Mutating a nanobody against uroporphyrin-III methyltransferase

The target is uroporphyrin-III methyltransferase from Bacteroidota: MSNITLKRIYDHKKPDDTYRILVDRVWPRGLKKSEIFLDEWNREVTPSVKIRKWFDHQESRFKEFTKLYTEELKQKEEELNRLRSIAKTKKVTLLYGAKDPQINHAVILRDVLTKLI

The starting nanobody binder, numbered sequentially along its chain, is: QVQLVESGGGLVQAGGSLRLSCAASGFTNRRFATAWFRRAPGKEREFVAAITGFPGFTYYTDSVKGRFTISRDHAKNTVSLQMNSLRPEDTAVYYCARRRFYSGPSNEDDYDYWGQGTRVTVSA

Predicted complex (target, then binder):
């Protein structure tokens, strides 16, 4: 019963009927906190700086990045379970800053939260 | 104008109870996370308890688990801290604080809005 969707934060700043979670480690450049509606900013479940820099948004590295990030998330099971509990009662939107809607960490996080991987 | 006002502090004997309230006004978003911090004489302000804006998950520092309960009343736009089995080491000024969104029970620098504090003294 997962109700988790992904949206790019730069294109989706206004409130909607979902629980809105920013899943970037660093606050998105050029956005004021007062102009963005969020329910949560979760840095805990983001990729480490090391693997994010290694990945560097390169599509050819995405498969290995998925393995590395998924392994990191094994250490965050309590926080992942909290997010899963929210998704049971409310539709969730994961907000991310990356330009590519398919090749980004939020895709991996959604798949881990919904146990597709 | 946004404002947080604490009340309910006072003098109580060890083993006693107090209930603190934090009244919020001027906030347009009911989904703000709210927390209680405290500062004992000569110490830095420390996290006590928090409640998320949705769905209302609660978090407590270890030293108060089982004794303190944070709760909220949406109709009155208040957050309360029920403090039972009070000890002299609970003596402090208690502050409520809010942030625009939940970001975990992080340090005080992550909270945007603060009340003036209410004093709690627990006598031996």
């Amino acid at each position: 019963m997962s109700n988790i969707t992904l949206k790019r934060i730069y294109d989706h700043k206004k409130p909607d009927d979902t629980y809105r979670i920013l899943v970037d480690r660093v606050w998105p450049r050029g956005l004021k906190k007062s102009e963005i509606f969020l329910d949560e900013w979760n840095r805990e479940v983001t990729p480490s700086v090391k693997i994010r820099k290694w990945f560097d948004h390169q599509e050819s590295r995405f498969k290995e990045f998925t393995k590395l990030y998924t392994e990191e998330l094994k250490q965050k099971e309590e926080e992942l379970n909290r997010l899963r509990s929210i998704a049971k009662t409310k539709k969730v939107t994961l907000l991310y800053g990356a330009k590519d809607p398919q090749i980004n960490h939020a895709v991996i996080l959604r798949d881990v939260l919904t146990k597709l991987i | 104008q946004v404002q947080l006002v604490e009340s309910g502090g006072g003098l109580v004997q060890a083993g006693g109870s107090l209930r603190l309230s934090c009244a919020a006004s001027g906030f347009t978003n009911r989904r703000f996370a709210t927390a209680w911090f405290r500062r004992a004489p000569g110490k830095e302000r420390e996290f006590v308890a928090a409640i998320t804006g949705f769905p209302g998950f609660t978090y407590y520092t270890d030293s108060v688990k089982g004794r303190f309960t944070i709760s909220r009343d949406h109709a009155k736009n208040t957050v309360s801290l029920q403090m039972n089995s009070l000890r002299p080491e609970d003596t402090a000024v208690y502050y409520c604080a809010r942030r625009r969104f939940y970001s975990g029970p992080s340090n005080e620098d992550d909270y945007d809005y603060w009340g003036q504090g209410t004093r709690v003294t627990v006598s031996a």

However plausible they seem, all structures and binding effects here are computed, not measured.

What does Y102P+D110E do in the binder's CDR3 loop, whose starting contacts are unknown because the nanobody cannot be placed reliably on the target? Predicted affinity falls. The placement remains uncertain, so contacts offer no explanation.

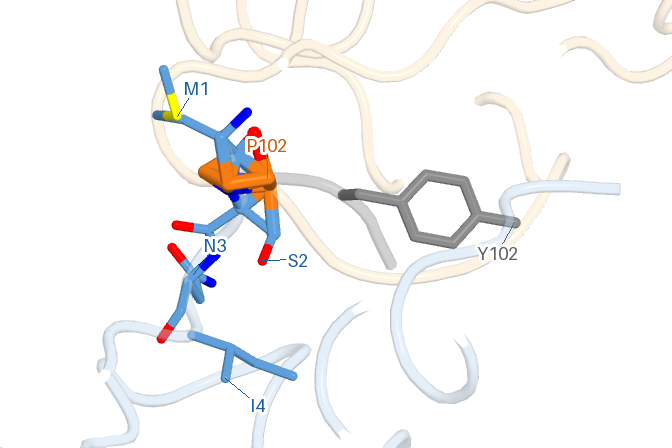
Y102P is shown by target M1, S2, N3 and I4, with the old binder overlaid on the new pose (old side chain gray, new orange, target blue). Here and below, any dashes link polar atoms that lie close in one sampled model; some don't hold up in repeat predictions, and the text doesn't count them.

How does the starting design respond to R100Q+F101R, at CDR3 positions with no known partners? The pair is computed to be unfavorable, again without a dependable model of the complex.

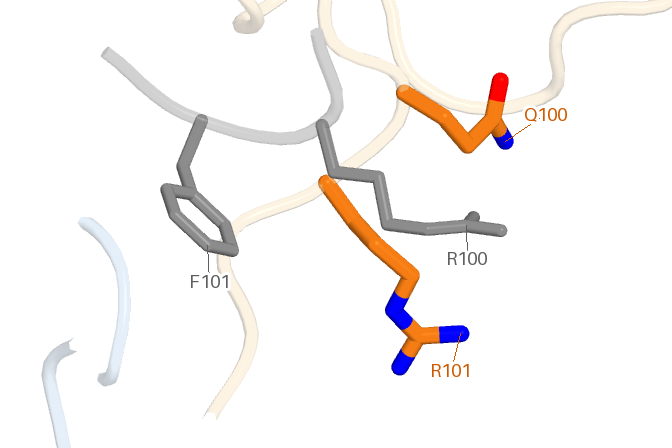
R100Q+F101R is shown with the old binder overlaid on the new pose and no target residue near enough to draw.

What about R31Y+D110Q, which removes charges of unknown role from CDR1 and CDR3? This is a predicted loss, and the binding geometry stays unresolved.

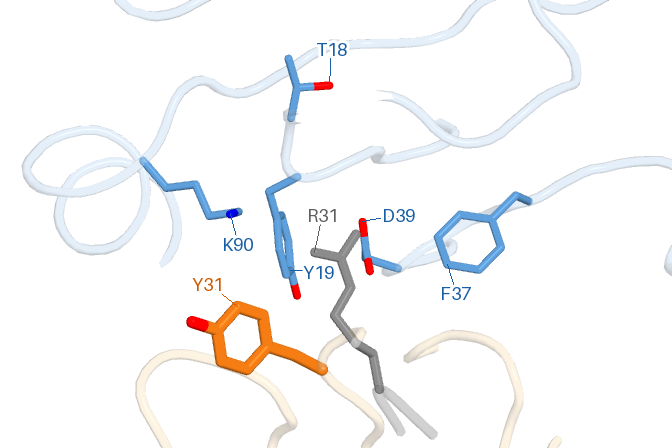
R31Y is shown with target T18, Y19, F37, D39 and K90.

What follows from R31S+F54Y, in CDR1 and CDR2, where the original contacts are equally uncertain? It is predicted to destabilize the complex. No trustworthy pose shows why, and the starting design remains the incumbent, the best so far.

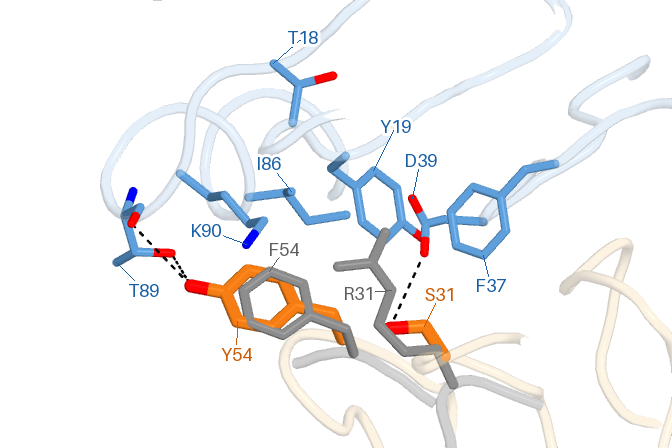
R31S+F54Y is shown with target T18, Y19, F37, D39, I86, T89 and K90.

How does R99Q+Y102F fare, removing a charge and a hydroxyl from CDR3 residues without established contacts? Predicted affinity rises sharply, and both mutations are carried forward. Binder F102 forms backbone-to-backbone hydrogen bonds with target D39 and W41 and rests against E40 and R82, while binder Q99 makes no lasting contact. The loop appears to pair with a target strand, though neither mutation can be credited alone.

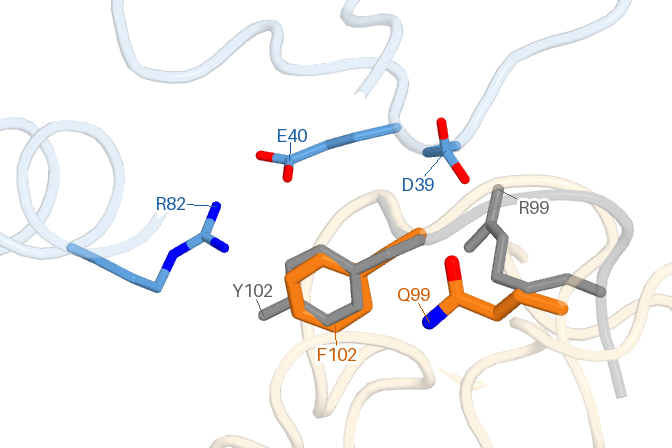
R99Q+Y102F is shown with target D39, E40 and R82.

What does F57E+F101Y do, when binder F57 lies against target helix residues R82 and I86, and binder F101 against target W27, K33, L38 and E40? The result is a large predicted loss. E57 forms a salt bridge with target R82 but leaves I86, as does binder F54. Y101 exchanges target K33 for W41. A charge pair probably cannot replace nonpolar packing on the helix.

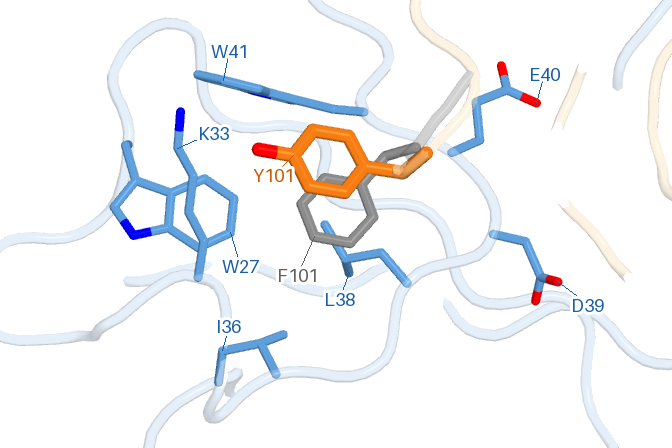
F101Y is shown with target W27, K33, I36, L38, D39, E40 and W41.

Binder Y59 grazes target R82, and binder D110 forms a salt bridge with target R43, so what comes of Y59F+D110Y? The design is computed to be unfavorable. F59 still only grazes R82, while Y110 leans on R43 without pairing charges. That may contribute, as may packing lost elsewhere at target F37 and I86.

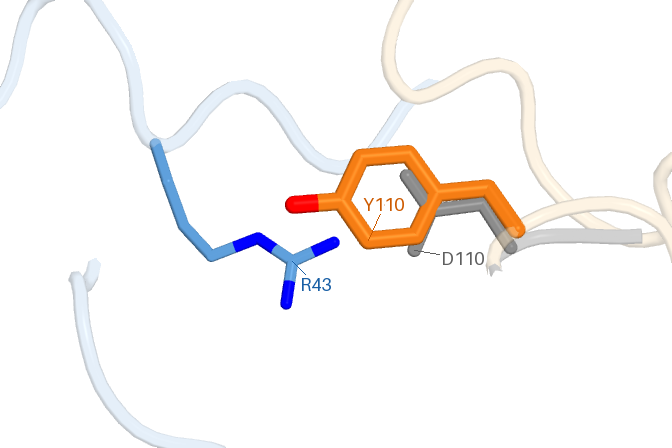
D110Y is shown with target R43.

What happens with R31P+P55G, where binder R31 pairs with target D39 near the like-charged K90, and binder P55 touches target I86? It is predicted to stabilize the complex and becomes the incumbent. Neither new residue contacts the target steadily. Instead, binder R30 replaces N29 against target F37 and hydrogen-bonds to the L38 backbone, while binder Y59 hydrogen-bonds to target R82. Reduced repulsion or reshaped loops could explain the gain.

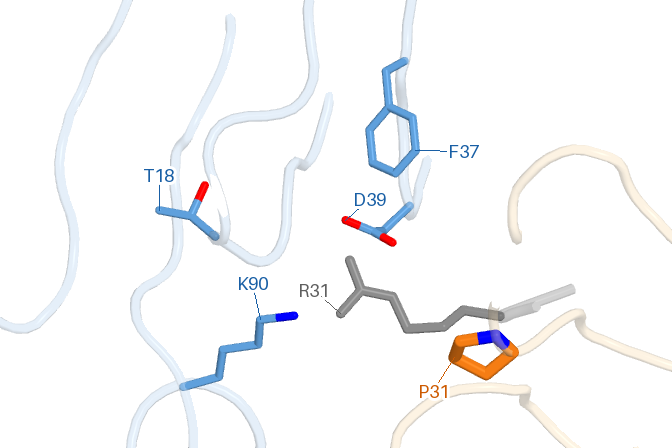
R31P is shown with target T18, F37, D39 and K90.

What is the effect of R30G+F57E, given that R30 meets target F37 and L38, and F57 covers target R82 and I86? Predicted affinity falls steeply. The binder can no longer be placed with confidence, perhaps because two supports disappear together.

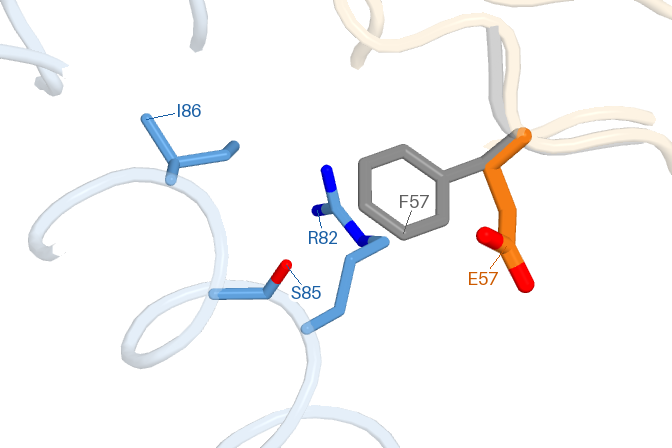
F57E, overlaid on the earlier design's pose, is shown with target R82, S85 and I86.

How does F57R+E108P compare, replacing that same ring on target R82 and I86, plus a CDR3 glutamate with no regular partner? It gives a predicted loss. R57 keeps target R82 and forms a salt bridge with E78, but loses I86. Hydrogen bonds from binder Y59 to target R82 and from binder S103 to target R43 also vanish. Again, charge seems a poor substitute for the ring.

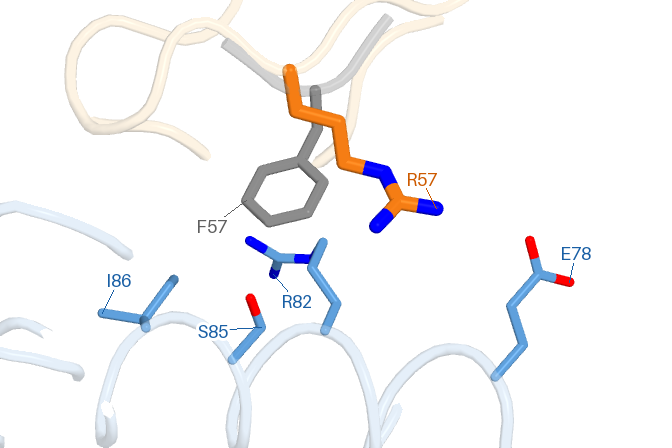
F57R is shown with target E78, R82, S85 and I86.

What about T34M+F54Y, where binder T34 has no consistent contact and binder F54 sits against target Y19, I86 and K90? Predicted affinity is essentially unchanged, so the incumbent stays. M34 remains unengaged, and Y54 keeps the packing while adding a hydrogen bond to target T89. That bond may merely repay the cost of taking the hydroxyl out of water.

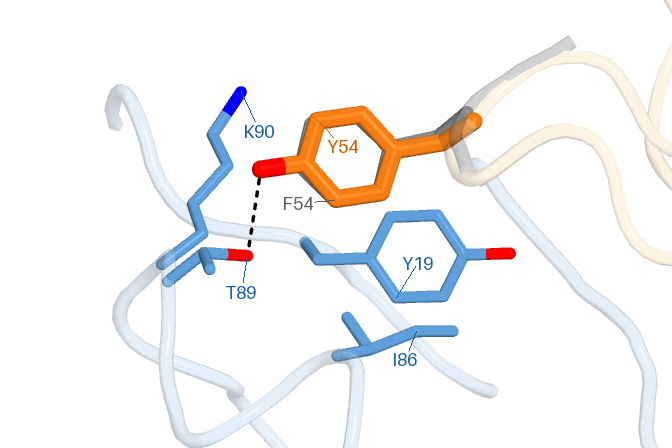
F54Y is shown with target Y19, I86, T89 and K90.

What does F101P+D110T do, when F101 spans target W27, K33, L38, D39 and W41, and D110 pairs with target R43? The design is computed to be about neutral and is not kept. P101 touches target L38, D39 and E40, and T110 only brushes R43. New contacts may compensate: binder R100 forms a salt bridge with target D39, and binder F57 and Y59 reach target S85 and E79, respectively.

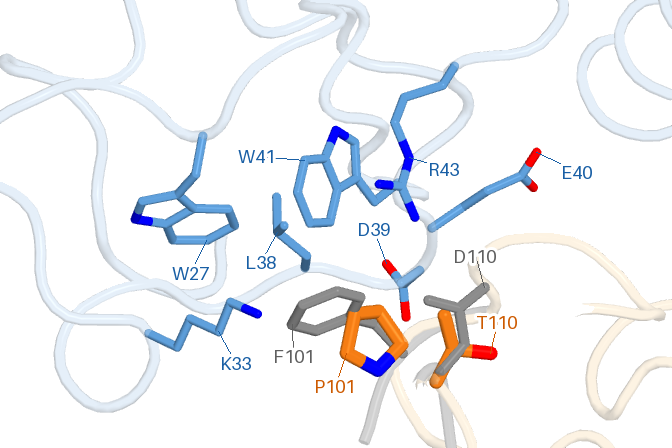
F101P+D110T is shown with target W27, K33, L38, D39, E40, W41 and R43.

How does F101W+F102H fare, altering both that broad F101 patch and the ring resting on target E40 and R82? It is predicted to destabilize the complex greatly. W101 keeps the patch and adds target E40. H102 retains its backbone hydrogen bonds but loses target R82, and binder S103 releases target R43. The smaller, more polar histidine may fit poorly, though tryptophan's bulk could also matter.

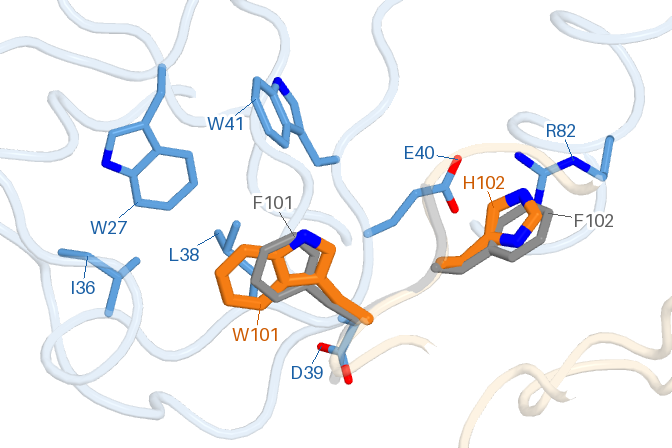
F101W+F102H is shown with target W27, I36, L38, D39, E40, W41 and R82.

Binder F57 and F102 both touch target R82, as well as I86 and E40 respectively, so what follows from F57Y+F102D? A large predicted loss follows. Y57 loses target I86, D102 loses target R82 despite intact backbone bonds, and binder R30 disengages. An aspartate beside target D39 and E40 probably brings repulsion too.

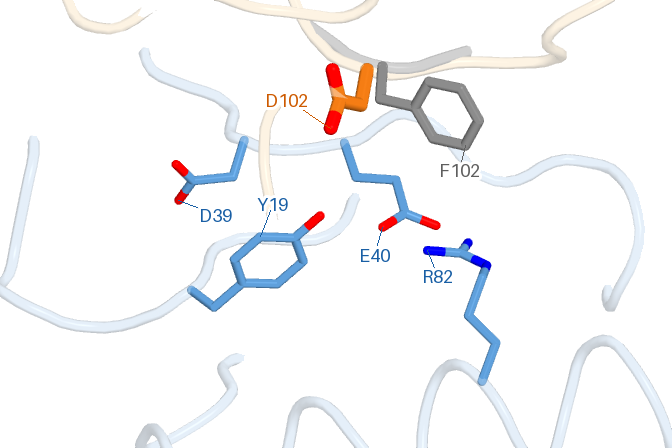
F102D is shown with target Y19, D39, E40 and R82.

What comes of F57I+R100S, with F57 on target R82 and I86, and R100 just skimming target K33 and L38? The pair is computed to be strongly unfavorable. I57 has no stable contact, S100 only skims L38, and binder F102 slips off target R82. Branched isoleucine likely lacks the ring's reach and flat face.

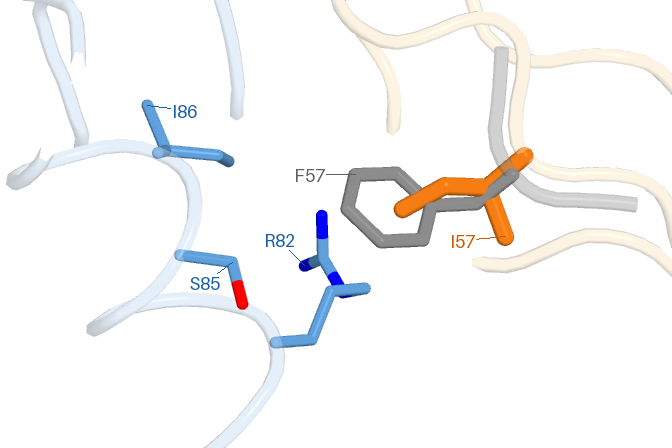
F57I is shown with target R82, S85 and I86.

What happens with F54Y+R100E, changing the ring on target Y19, I86 and K90 and the arginine lightly touching target K33 and L38? Predicted affinity holds roughly level, and the incumbent stands. Y54 again adds a hydrogen bond to target T89, while E100 has no persistent partner. Both positions appear to allow some variation.

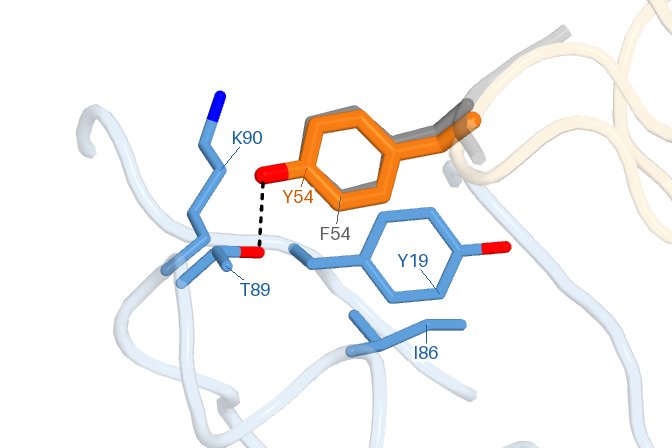
F54Y is shown with target Y19, I86, T89 and K90.

What does F102M+D110W do, where F102 bonds to the target backbone at D39 and W41 and touches E40 and R82, and D110 pairs with target R43? Predicted affinity falls far below the incumbent's. The pose shifts, M102 keeps only target E40 and W41, and W110 rests on R43 without a salt bridge. Flexible methionine may anchor the loop less well, and new hydrogen bonds from binder S103 to the target backbone apparently do not compensate.

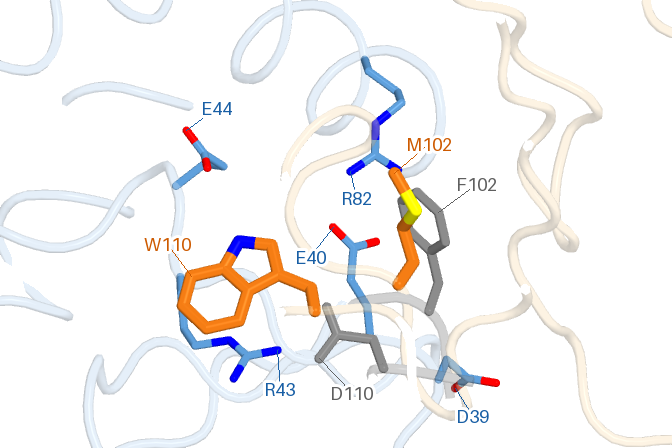
F102M+D110W is shown with target D39, E40, R43, E44 and R82.

The best design overall carries R31P+P55G+R99Q+Y102F, with a confidently modelled interface and a large predicted gain over the start: QVQLVESGGGLVQAGGSLRLSCAASGFTNRPFATAWFRRAPGKEREFVAAITGFGGFTYYTDSVKGRFTISRDHAKNTVSLQMNSLRPEDTAVYYCARQRFFSGPSNEDDYDYWGQGTRVTVSA

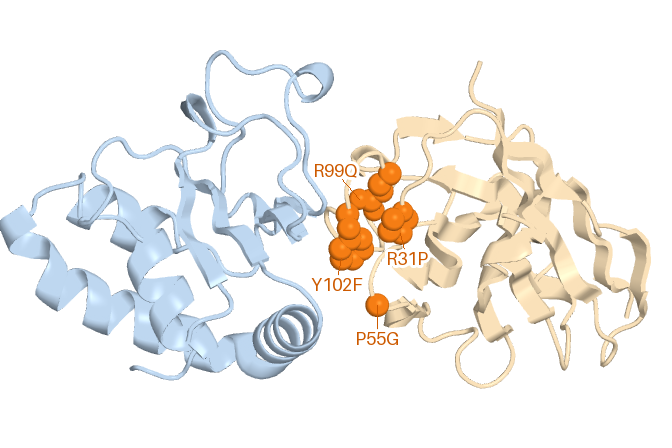
The final complex shows the target in pale blue and the binder in pale orange, with mutated side chains as orange spheres.

The predictions favor a binder whose CDR3 backbone pairs with target D39 and W41, with phenylalanine at binder position 102 against target E40 and R82. They also favor phenylalanine at 57, covering target R82 and I86, and phenylalanine or tyrosine at 54, against target Y19, I86 and K90. Around this core, binder R30 meets target F37 and L38, binder Y59 bonds to target R82, and binder S103 and D110 hold target R43. Binder F101 covers a broad patch, yet it and D110 can be replaced together at little predicted cost.

The predictions disfavor charged residues, isoleucine or tyrosine at binder position 57, and polar or flexible replacements at 102, although each was tried alongside another mutation. Overall, they favor preserving the rings against the target helix over trading them for new salt bridges.